Engineer: An aspartate on a helix of muconolactone Delta-isomerase, from Actinomycetes, sits at the centre of the site where this nanobody is modelled.

The target sequence is: MRFHVRMDVHLPPDLDPQTRDDLITTEKAYSQDLQRAGKWPHIWRIVGEYANFSVLDVESNDELHQILSALPLFPYMKIHVTPLATHPSDVNASP

The starting nanobody is: EVQLVESGGGLVQAGGSLRLSCAASGSIGRIIVSRWYRQAPGKQRELVASIYPGGTTLYVDSVKGRFTISRDNAENTLYLQMNSLKPEDTAVYYCWDRYRLPGYKDYWGQGTQVTVSS

Predicted structure:
């Protein structure tokens, strides 16, 4: 099942800098592992924002929620999820 | 510097179990992430499992439900419990750690052979 996910990050300005840096490096490692596992096939920087557009490919809504909730930066995120289906005009979907 | 040493590999029959260990020694900083990788003959090294601070784990689909990654932070030791082993699990298994030192540094173990016979 594929989901478009927008993640907007709003770090507190008073967050301890070492804690912030550890959260960021841990989040990067976690997202890269999910990408290598085929669960997170696409991630793009939204130009000019501390935000991303992503596509996740998972087995269920529960799996998606577990992945998102385990993000180190989850407490500082606004997340918008749009479920996706196969479009009949996709050249890879046509028999 | 950090040194990682794997152990617990060997020959096992299909359906059997093995427990891999990876002991870390040296000037150890704060652990950021630990991983197990494997490399079968003629193939690229691939991720098997990861564990993060707080205990979050991630597995590739081919090992989900059969393998369990864990870490003993007091012993600085990473584990991989491998159950219901299949011949396709035959590979050299490598541990990998990222530590916070001045900066961040990644370390690899030398690998341990796992061979699963049919």
């Amino acid at each position: 099942m594929r989901f478009h996910v927008r993640m907007d990050v709003h770090l507190p300005p008073d967050l301890d800098p070492q804690t912030r840096d550890d959260l960021i490096t841990t989040e990067k490692a976690y997202s890269q592992d999910l990408q290598r596992a085929g669960k997170w096939p696409h991630i793009w920087r939204i130009v000019g924002e501390y935000a991303n557009f992503s596509v996740l490919d998972v087995e269920s809504n529960d799996e998606l929620h577990q992945i998102l909730s385990a993000l180190p930066l989850f407490p500082y995120m606004k997340i918008h999820v749009t479920p996706l289906a196969t479009h009949p005009s996709d050249v890879n979907a046509s028999p | 510097e950090v040194q990682l040493v794997e152990s617990g590999g060997g020959l096992v029959q299909a359906g059997g179990s093995l427990r891999l260990s990876c002991a870390a020694s040296g000037s150890i900083g704060r652990i950021i992430v630990s991983r197990w990788y494997r490399q079968a003959p003629g193939k690229q090294r691939e991720l098997v499992a990861s564990i993060y601070p707080g205990g979050t784990t991630l597995y590739v689909d081919s090992v989900k439900g059969r393998f369990t990654i864990s870490r003993d932070n007091a012993e600085n030791t990473l584990y991989l419990q491998m159950n219901s082993l299949k011949p396709e699990d035959t590979a050299v298994y490598y541990c990998w750690d990222r530590y916070r030192l001045p900066g961040y540094k990644d370390y690899w173990g030398q690998g341990t052979q796992v061979t699963v016979s049919s």

Analyst: That is target Asp33, with Asp22 further along the same helical face. All structures and binding outcomes here are computed, not measured. Numbering runs sequentially along each chain, without an antibody scheme. Every change is to the binder, and each trial builds on the best design so far, the reference.

Engineer: In CDR2, Tyr52 rests against target Thr26, Ala29 and Tyr30 and hydrogen-bonds to Asp33, while Leu58 meets target Asp33 and Leu34. Will the target be bound less tightly after Tyr52Phe and Leu58Phe?

Analyst: Yes, less tightly, by prediction. No reliable pose emerges. Phe52 lacks the hydroxyl that reaches Asp33, though the extra bulk at 58 may also matter.

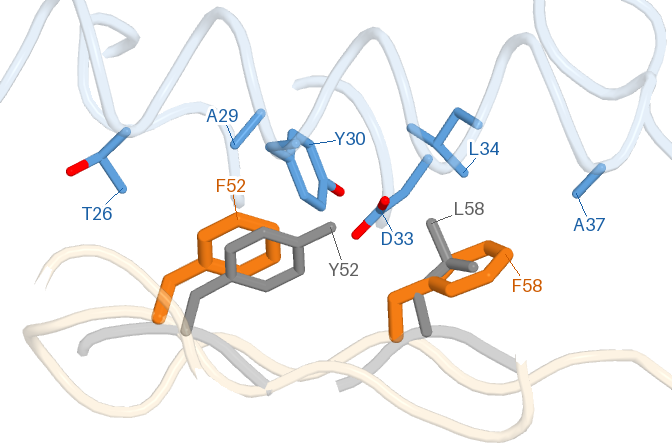
Tyr52Phe and Leu58Phe near target Tyr30, Asp33 and Leu34, with old side chains gray, new ones orange and target residues blue. Only one of the repeated predictions is pictured each time, with dashes for its possible hydrogen bonds; the discussion ignores those that don't recur across predictions.

Engineer: Arg30 in CDR1 forms a salt bridge with target Asp22. What's the binding outcome of Arg30His with Tyr52Met, which replaces that same tyrosine?

Analyst: A predicted reduction, with the binder's placement uncertain. Methionine offers neither ring nor hydroxyl, and histidine is mostly uncharged, but their effects cannot be separated.

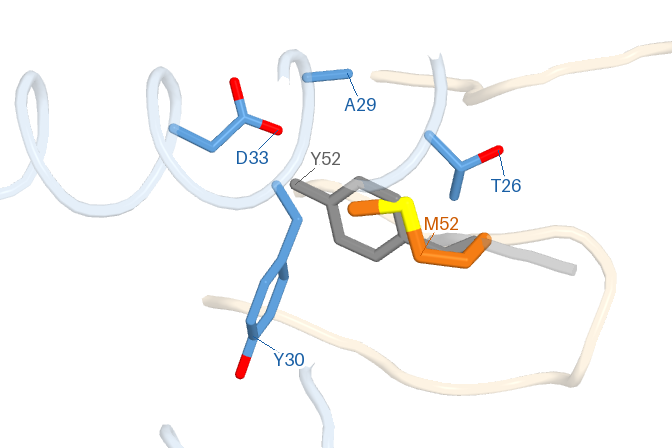
Tyr52Met overlaid on the reference pose, near target Thr26, Ala29, Tyr30 and Asp33.

Engineer: Characterise the binding outcome of Tyr52Arg alone, where the tyrosine bonds to target Asp33.

Analyst: Impaired binding is predicted, and no dependable pose. Arginine could pair with aspartate, but charge apparently cannot replace the tyrosine's fit against the helix.

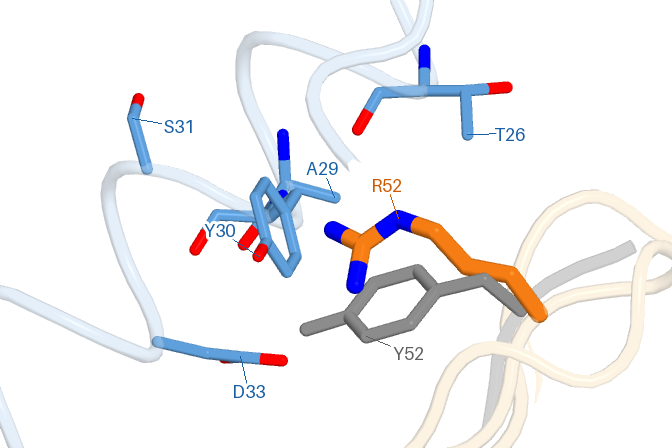
Tyr52Arg overlaid on the reference pose, near target Thr26, Tyr30 and Asp33.

Engineer: Ile32 in CDR1 lies against target Asp22 and Thr26. Arg100 in CDR3 hydrogen-bonds to target Gln18 and salt-bridges Asp22. Is Ile32Leu with Arg100Trp likely to strengthen binding?

Analyst: No, it is predicted to weaken it. The pose is too uncertain to read. A bulky indole may suit that polar patch poorly, though neither change is isolated.

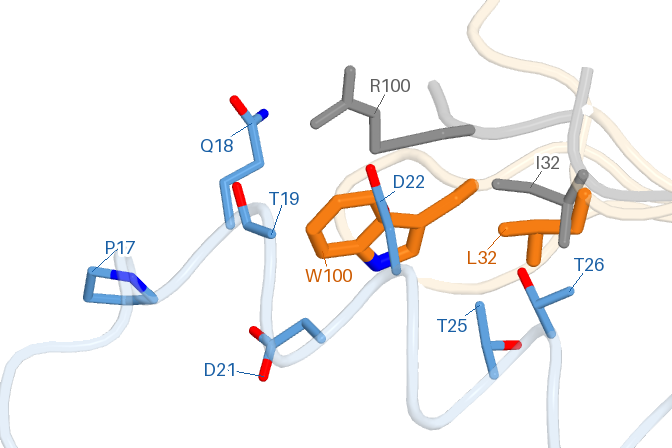
Arg100Trp and Ile32Leu overlaid on the reference pose, near target Gln18, Asp22 and Thr26.

Engineer: In CDR2, Gly54 has no lasting contact, and Leu58 sits against target Asp33 and Leu34. Should the Gly54Asn, Leu58Ile variant bind worse than the reference?

Analyst: No, it is predicted to bind far better, and becomes the reference. Ile58 adds target Tyr30 to its contacts, and Asn54 grazes target Ala70. Binder Tyr52 gains hydrogen bonds to the backbone of Ala29 and Tyr30, while binder Asp61 loses its salt bridge to target Lys39. Isoleucine's earlier branching may seat CDR2 more snugly, but the credit belongs to the pair.

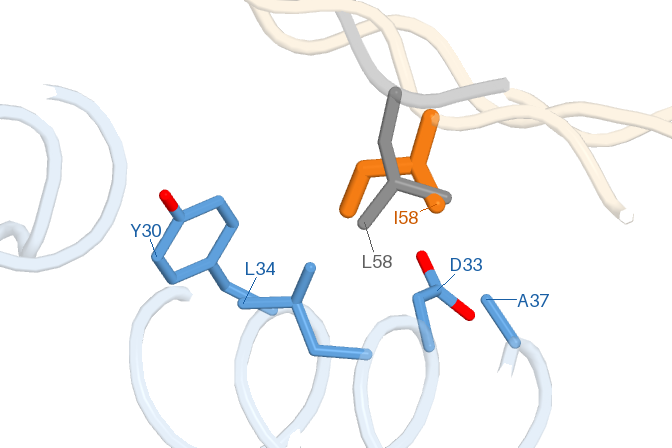
Leu58Ile beside target Tyr30, Asp33, Leu34 and Ala37.

Engineer: Ser50 in CDR2 hydrogen-bonds to target Asp33, and Arg100 still holds target Gln18 and Asp22. If the reference acquires Ser50Gly and Arg100Ile, which direction would binding move?

Analyst: Sharply downward, the prediction says, with no trustworthy pose. Both changes remove polar partners of the target's aspartates, which may explain the loss.

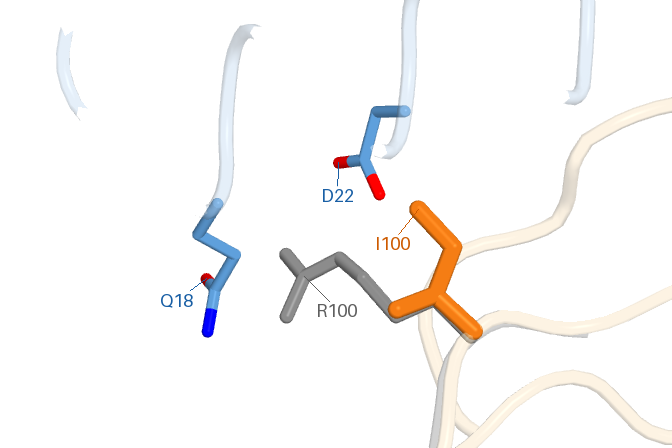
Arg100Ile overlaid on the reference pose, near target Gln18 and Asp22.

Engineer: Arg30 pairs with target Asp22, and Ser50 with target Asp33. Will the target be bound less tightly after Arg30Lys and Ser50Asp?

Analyst: Yes, far less tightly, as modelled, and the pose is unresolved. Lysine keeps its position's charge, whereas Asp50 would face another carboxylate, so repulsion is a plausible but unproven cause.

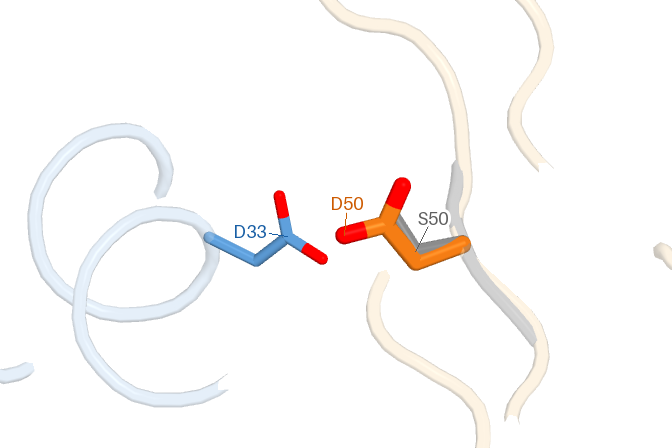
Ser50Asp overlaid on the reference pose, near target Asp33.

Engineer: Arg30 and Arg100 both salt-bridge target Asp22. What's the binding outcome of Arg30Tyr with Arg100Lys?

Analyst: A large predicted reduction. Without a reliable pose, contacts cannot explain it. The new side chains may simply fit poorly around Asp22.

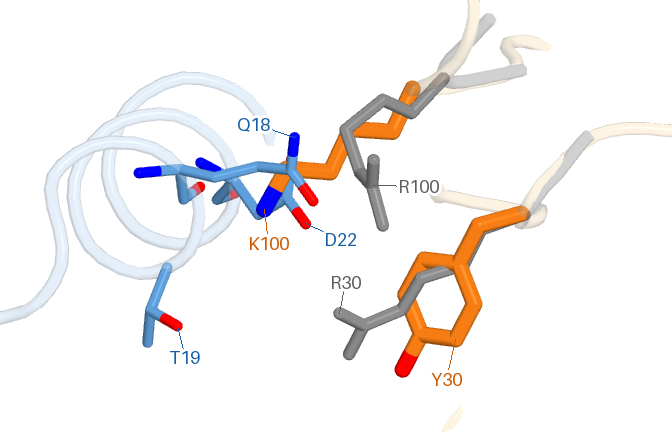
Arg100Lys and Arg30Tyr overlaid on the reference pose, near target Gln18, Thr19 and Asp22.

Engineer: Arg98 in CDR3 hydrogen-bonds to target Thr25. Characterise the binding outcome of Arg98Leu.

Analyst: Improved binding is predicted, and the change is carried forward. Leu98 only brushes Thr25, so contacts don't explain the gain. Perhaps a neutral side chain costs less to withdraw from water.

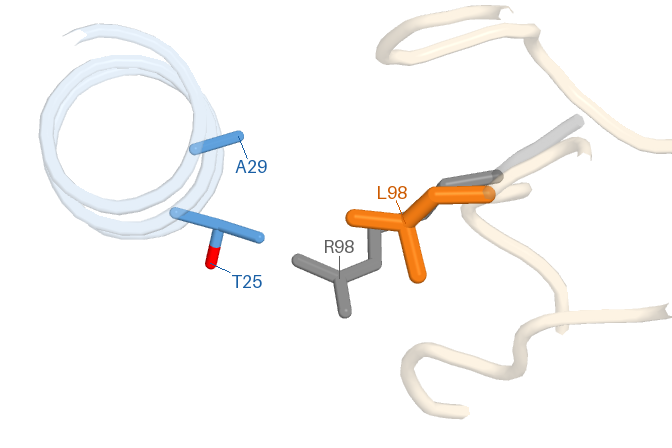
Arg98Leu beside target Thr25 and Ala29.

Engineer: Ile32 now leans on target Thr26, and Thr56 in CDR2 skims target Tyr30 and Ala70. Is Ile32Leu with Thr56Ala likely to strengthen binding?

Analyst: Yes, that is the prediction, and both join the reference. Leu32 settles against target Asp22 and Thr25, while Ala56 keeps the same faint contacts. Binder Asn54 gains a hydrogen bond to Ala70's backbone, and binder Lys64 a salt bridge to target Glu63. Binder Arg30 loses its bridge to Asp22, and binder Leu47 its packing against target Arg36. This suggests a small reseating, which either change could drive.

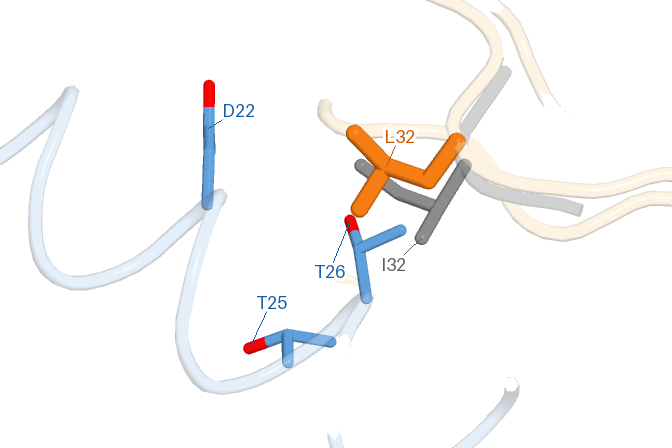
Ile32Leu beside target Asp22, Thr25 and Thr26.

Engineer: Val33 in CDR1 only just reaches target Ala29 and Asp33. Should the Val33Ile variant bind worse than the reference?

Analyst: Yes, it is expected to bind worse. Binder Ile33 and Pro53 now press on target Thr26, but binder Leu32 and Arg35 lose their packing against Thr25 and Asp33, respectively. The added bulk seems to displace its neighbours.

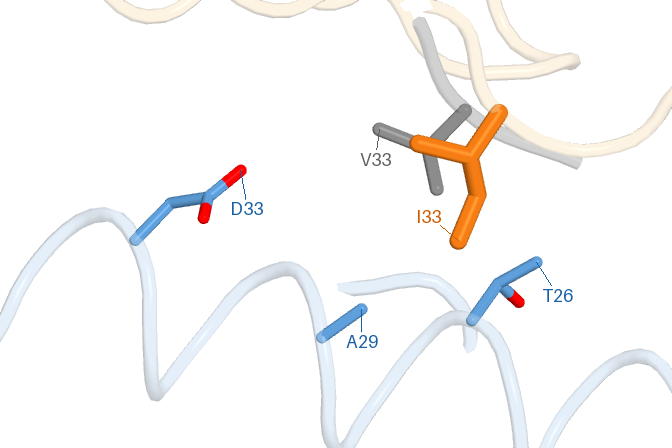
Val33Ile beside target Thr26, Ala29 and Asp33.

Engineer: Arg30 now merely grazes target Asp22, while Arg100 salt-bridges it and lies against target Gln18. With Arg30Leu and Arg100Ser, which direction would binding move?

Analyst: Probably nowhere; predicted binding stays flat, and the reference stands. Leu30 remains marginal, and Ser100 hydrogen-bonds to Gln18 and Asp22. A small hydrogen-bond donor can apparently stand in for the salt bridge in this design.

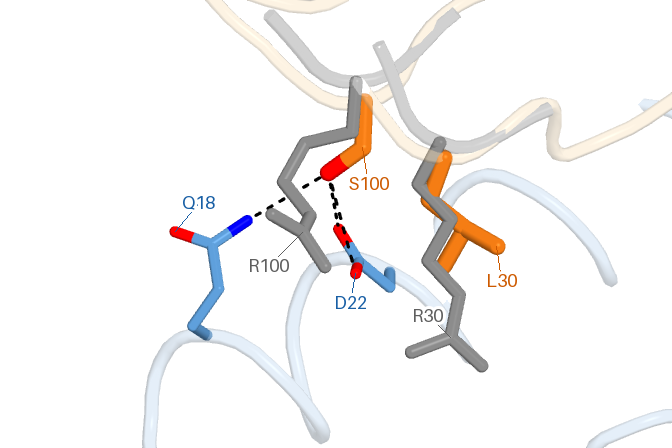
Arg100Ser and Arg30Leu beside target Gln18 and Asp22.

Engineer: Leu32 meets target Asp22 and Thr25, and Tyr52 bonds to target Asp33 and the helix backbone. Will the target be bound less tightly after Leu32Lys and Tyr52Val?

Analyst: Yes, much less tightly, by prediction. Lys32 gains a salt bridge to Asp22 but leaves Thr25. Val52 still touches target Thr26 and Tyr30 but makes none of the tyrosine's hydrogen bonds. Those losses probably outweigh the bridge and some new packing nearby.

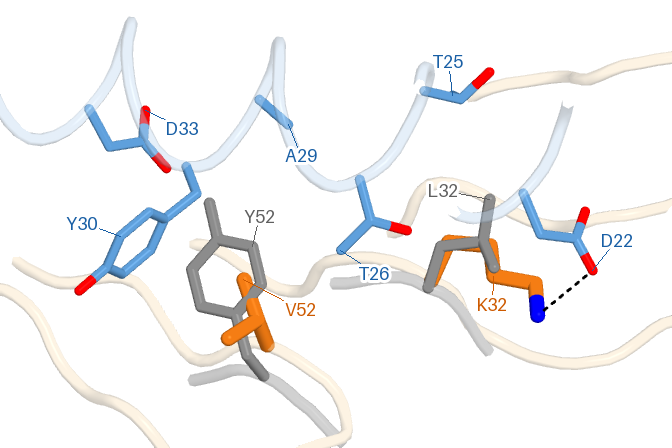
Tyr52Val and Leu32Lys beside target Asp22, Thr26, Tyr30 and Asp33.

Engineer: What's the binding outcome of Leu32Phe alone, at that contact with target Asp22 and Thr25?

Analyst: A large computed reduction. Phe32 keeps Asp22 but loses Thr25, and binder Tyr104 stops packing against target Asp21. The rigid ring probably fits this space worse than leucine.

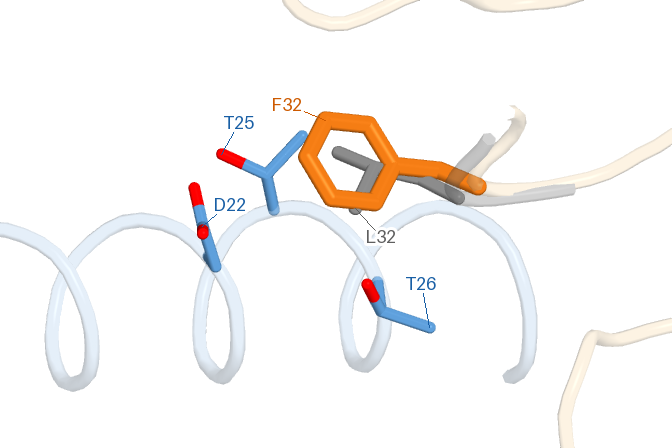
Leu32Phe beside target Asp22, Thr25 and Thr26.

Engineer: Characterise the binding outcome of Leu32Tyr with Tyr52Asn, replacing the leucine on target Thr25 and the tyrosine on target Asp33.

Analyst: Severely impaired binding is predicted, with no credible pose. A ring at 32 and the loss of Tyr52 are each unfavourable in other trials, so both may contribute.

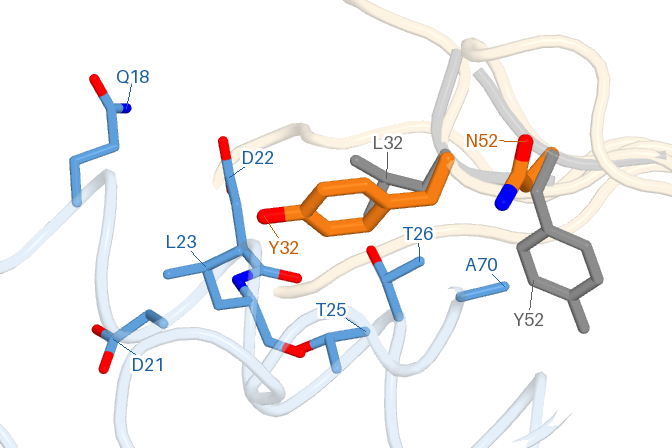
Tyr52Asn and Leu32Tyr overlaid on the reference pose, near target Asp22, Thr25 and Thr26.

Engineer: Leu32 rests on target Asp22 and Thr25, and Val33 brushes target Ala29 and Asp33. Is Leu32Lys with Val33Pro likely to strengthen binding?

Analyst: No, it is predicted to weaken it greatly. Neither new residue holds a stable target contact. Proline may distort the backbone, and lysine may be a poor substitute for leucine's packing.

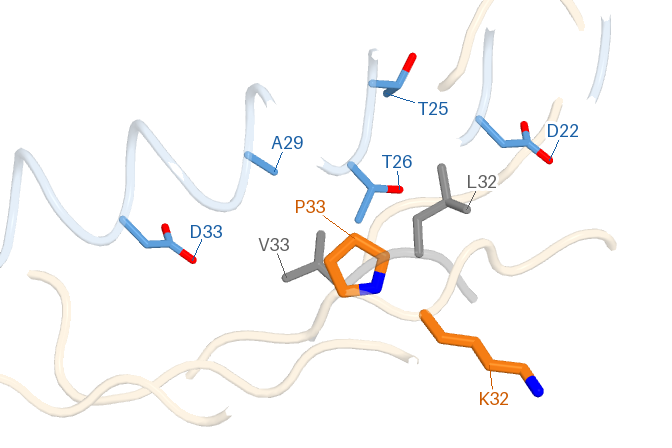
Leu32Lys and Val33Pro near target Asp22, Thr25, Ala29 and Asp33.

Engineer: Which design is best overall?

Analyst: The one carrying Ile32Leu, Gly54Asn, Thr56Ala, Leu58Ile and Arg98Leu. It has a confidently modelled interface and is predicted to bind far better than the start.

Its sequence is: EVQLVESGGGLVQAGGSLRLSCAASGSIGRILVSRWYRQAPGKQRELVASIYPNGATIYVDSVKGRFTISRDNAENTLYLQMNSLKPEDTAVYYCWDLYRLPGYKDYWGQGTQVTVSS

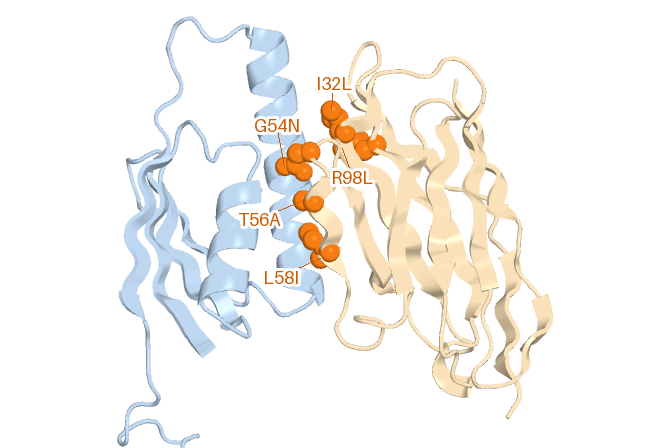
The final complex, with the target pale blue, the binder pale orange and side chains that differ from the start as orange spheres.

Engineer: What does this target want from a binder?

Analyst: The predictions favour Tyr52 lying along target Thr26, Ala29 and Tyr30, and joining binder Ser50 and Arg35 as a polar partner of target Asp33. They favour aliphatic packing on either side, from Leu32 and Ile58, although those arrive together with Ala56 and Asn54. Leucine is preferred to arginine at 98, and valine to isoleucine at binder position 33.

Near target Asp22, the best design supplies Tyr104, never varied here, and Arg100. Polar contact from 100 seems useful, but charge appears dispensable, since serine serves alongside Leu30. The predictions argue against replacing Tyr52 or putting a ring at 32. From paired changes only, they also discourage lysine at 32, proline at 33, glycine or aspartate at 50, and tryptophan, isoleucine or lysine at 100.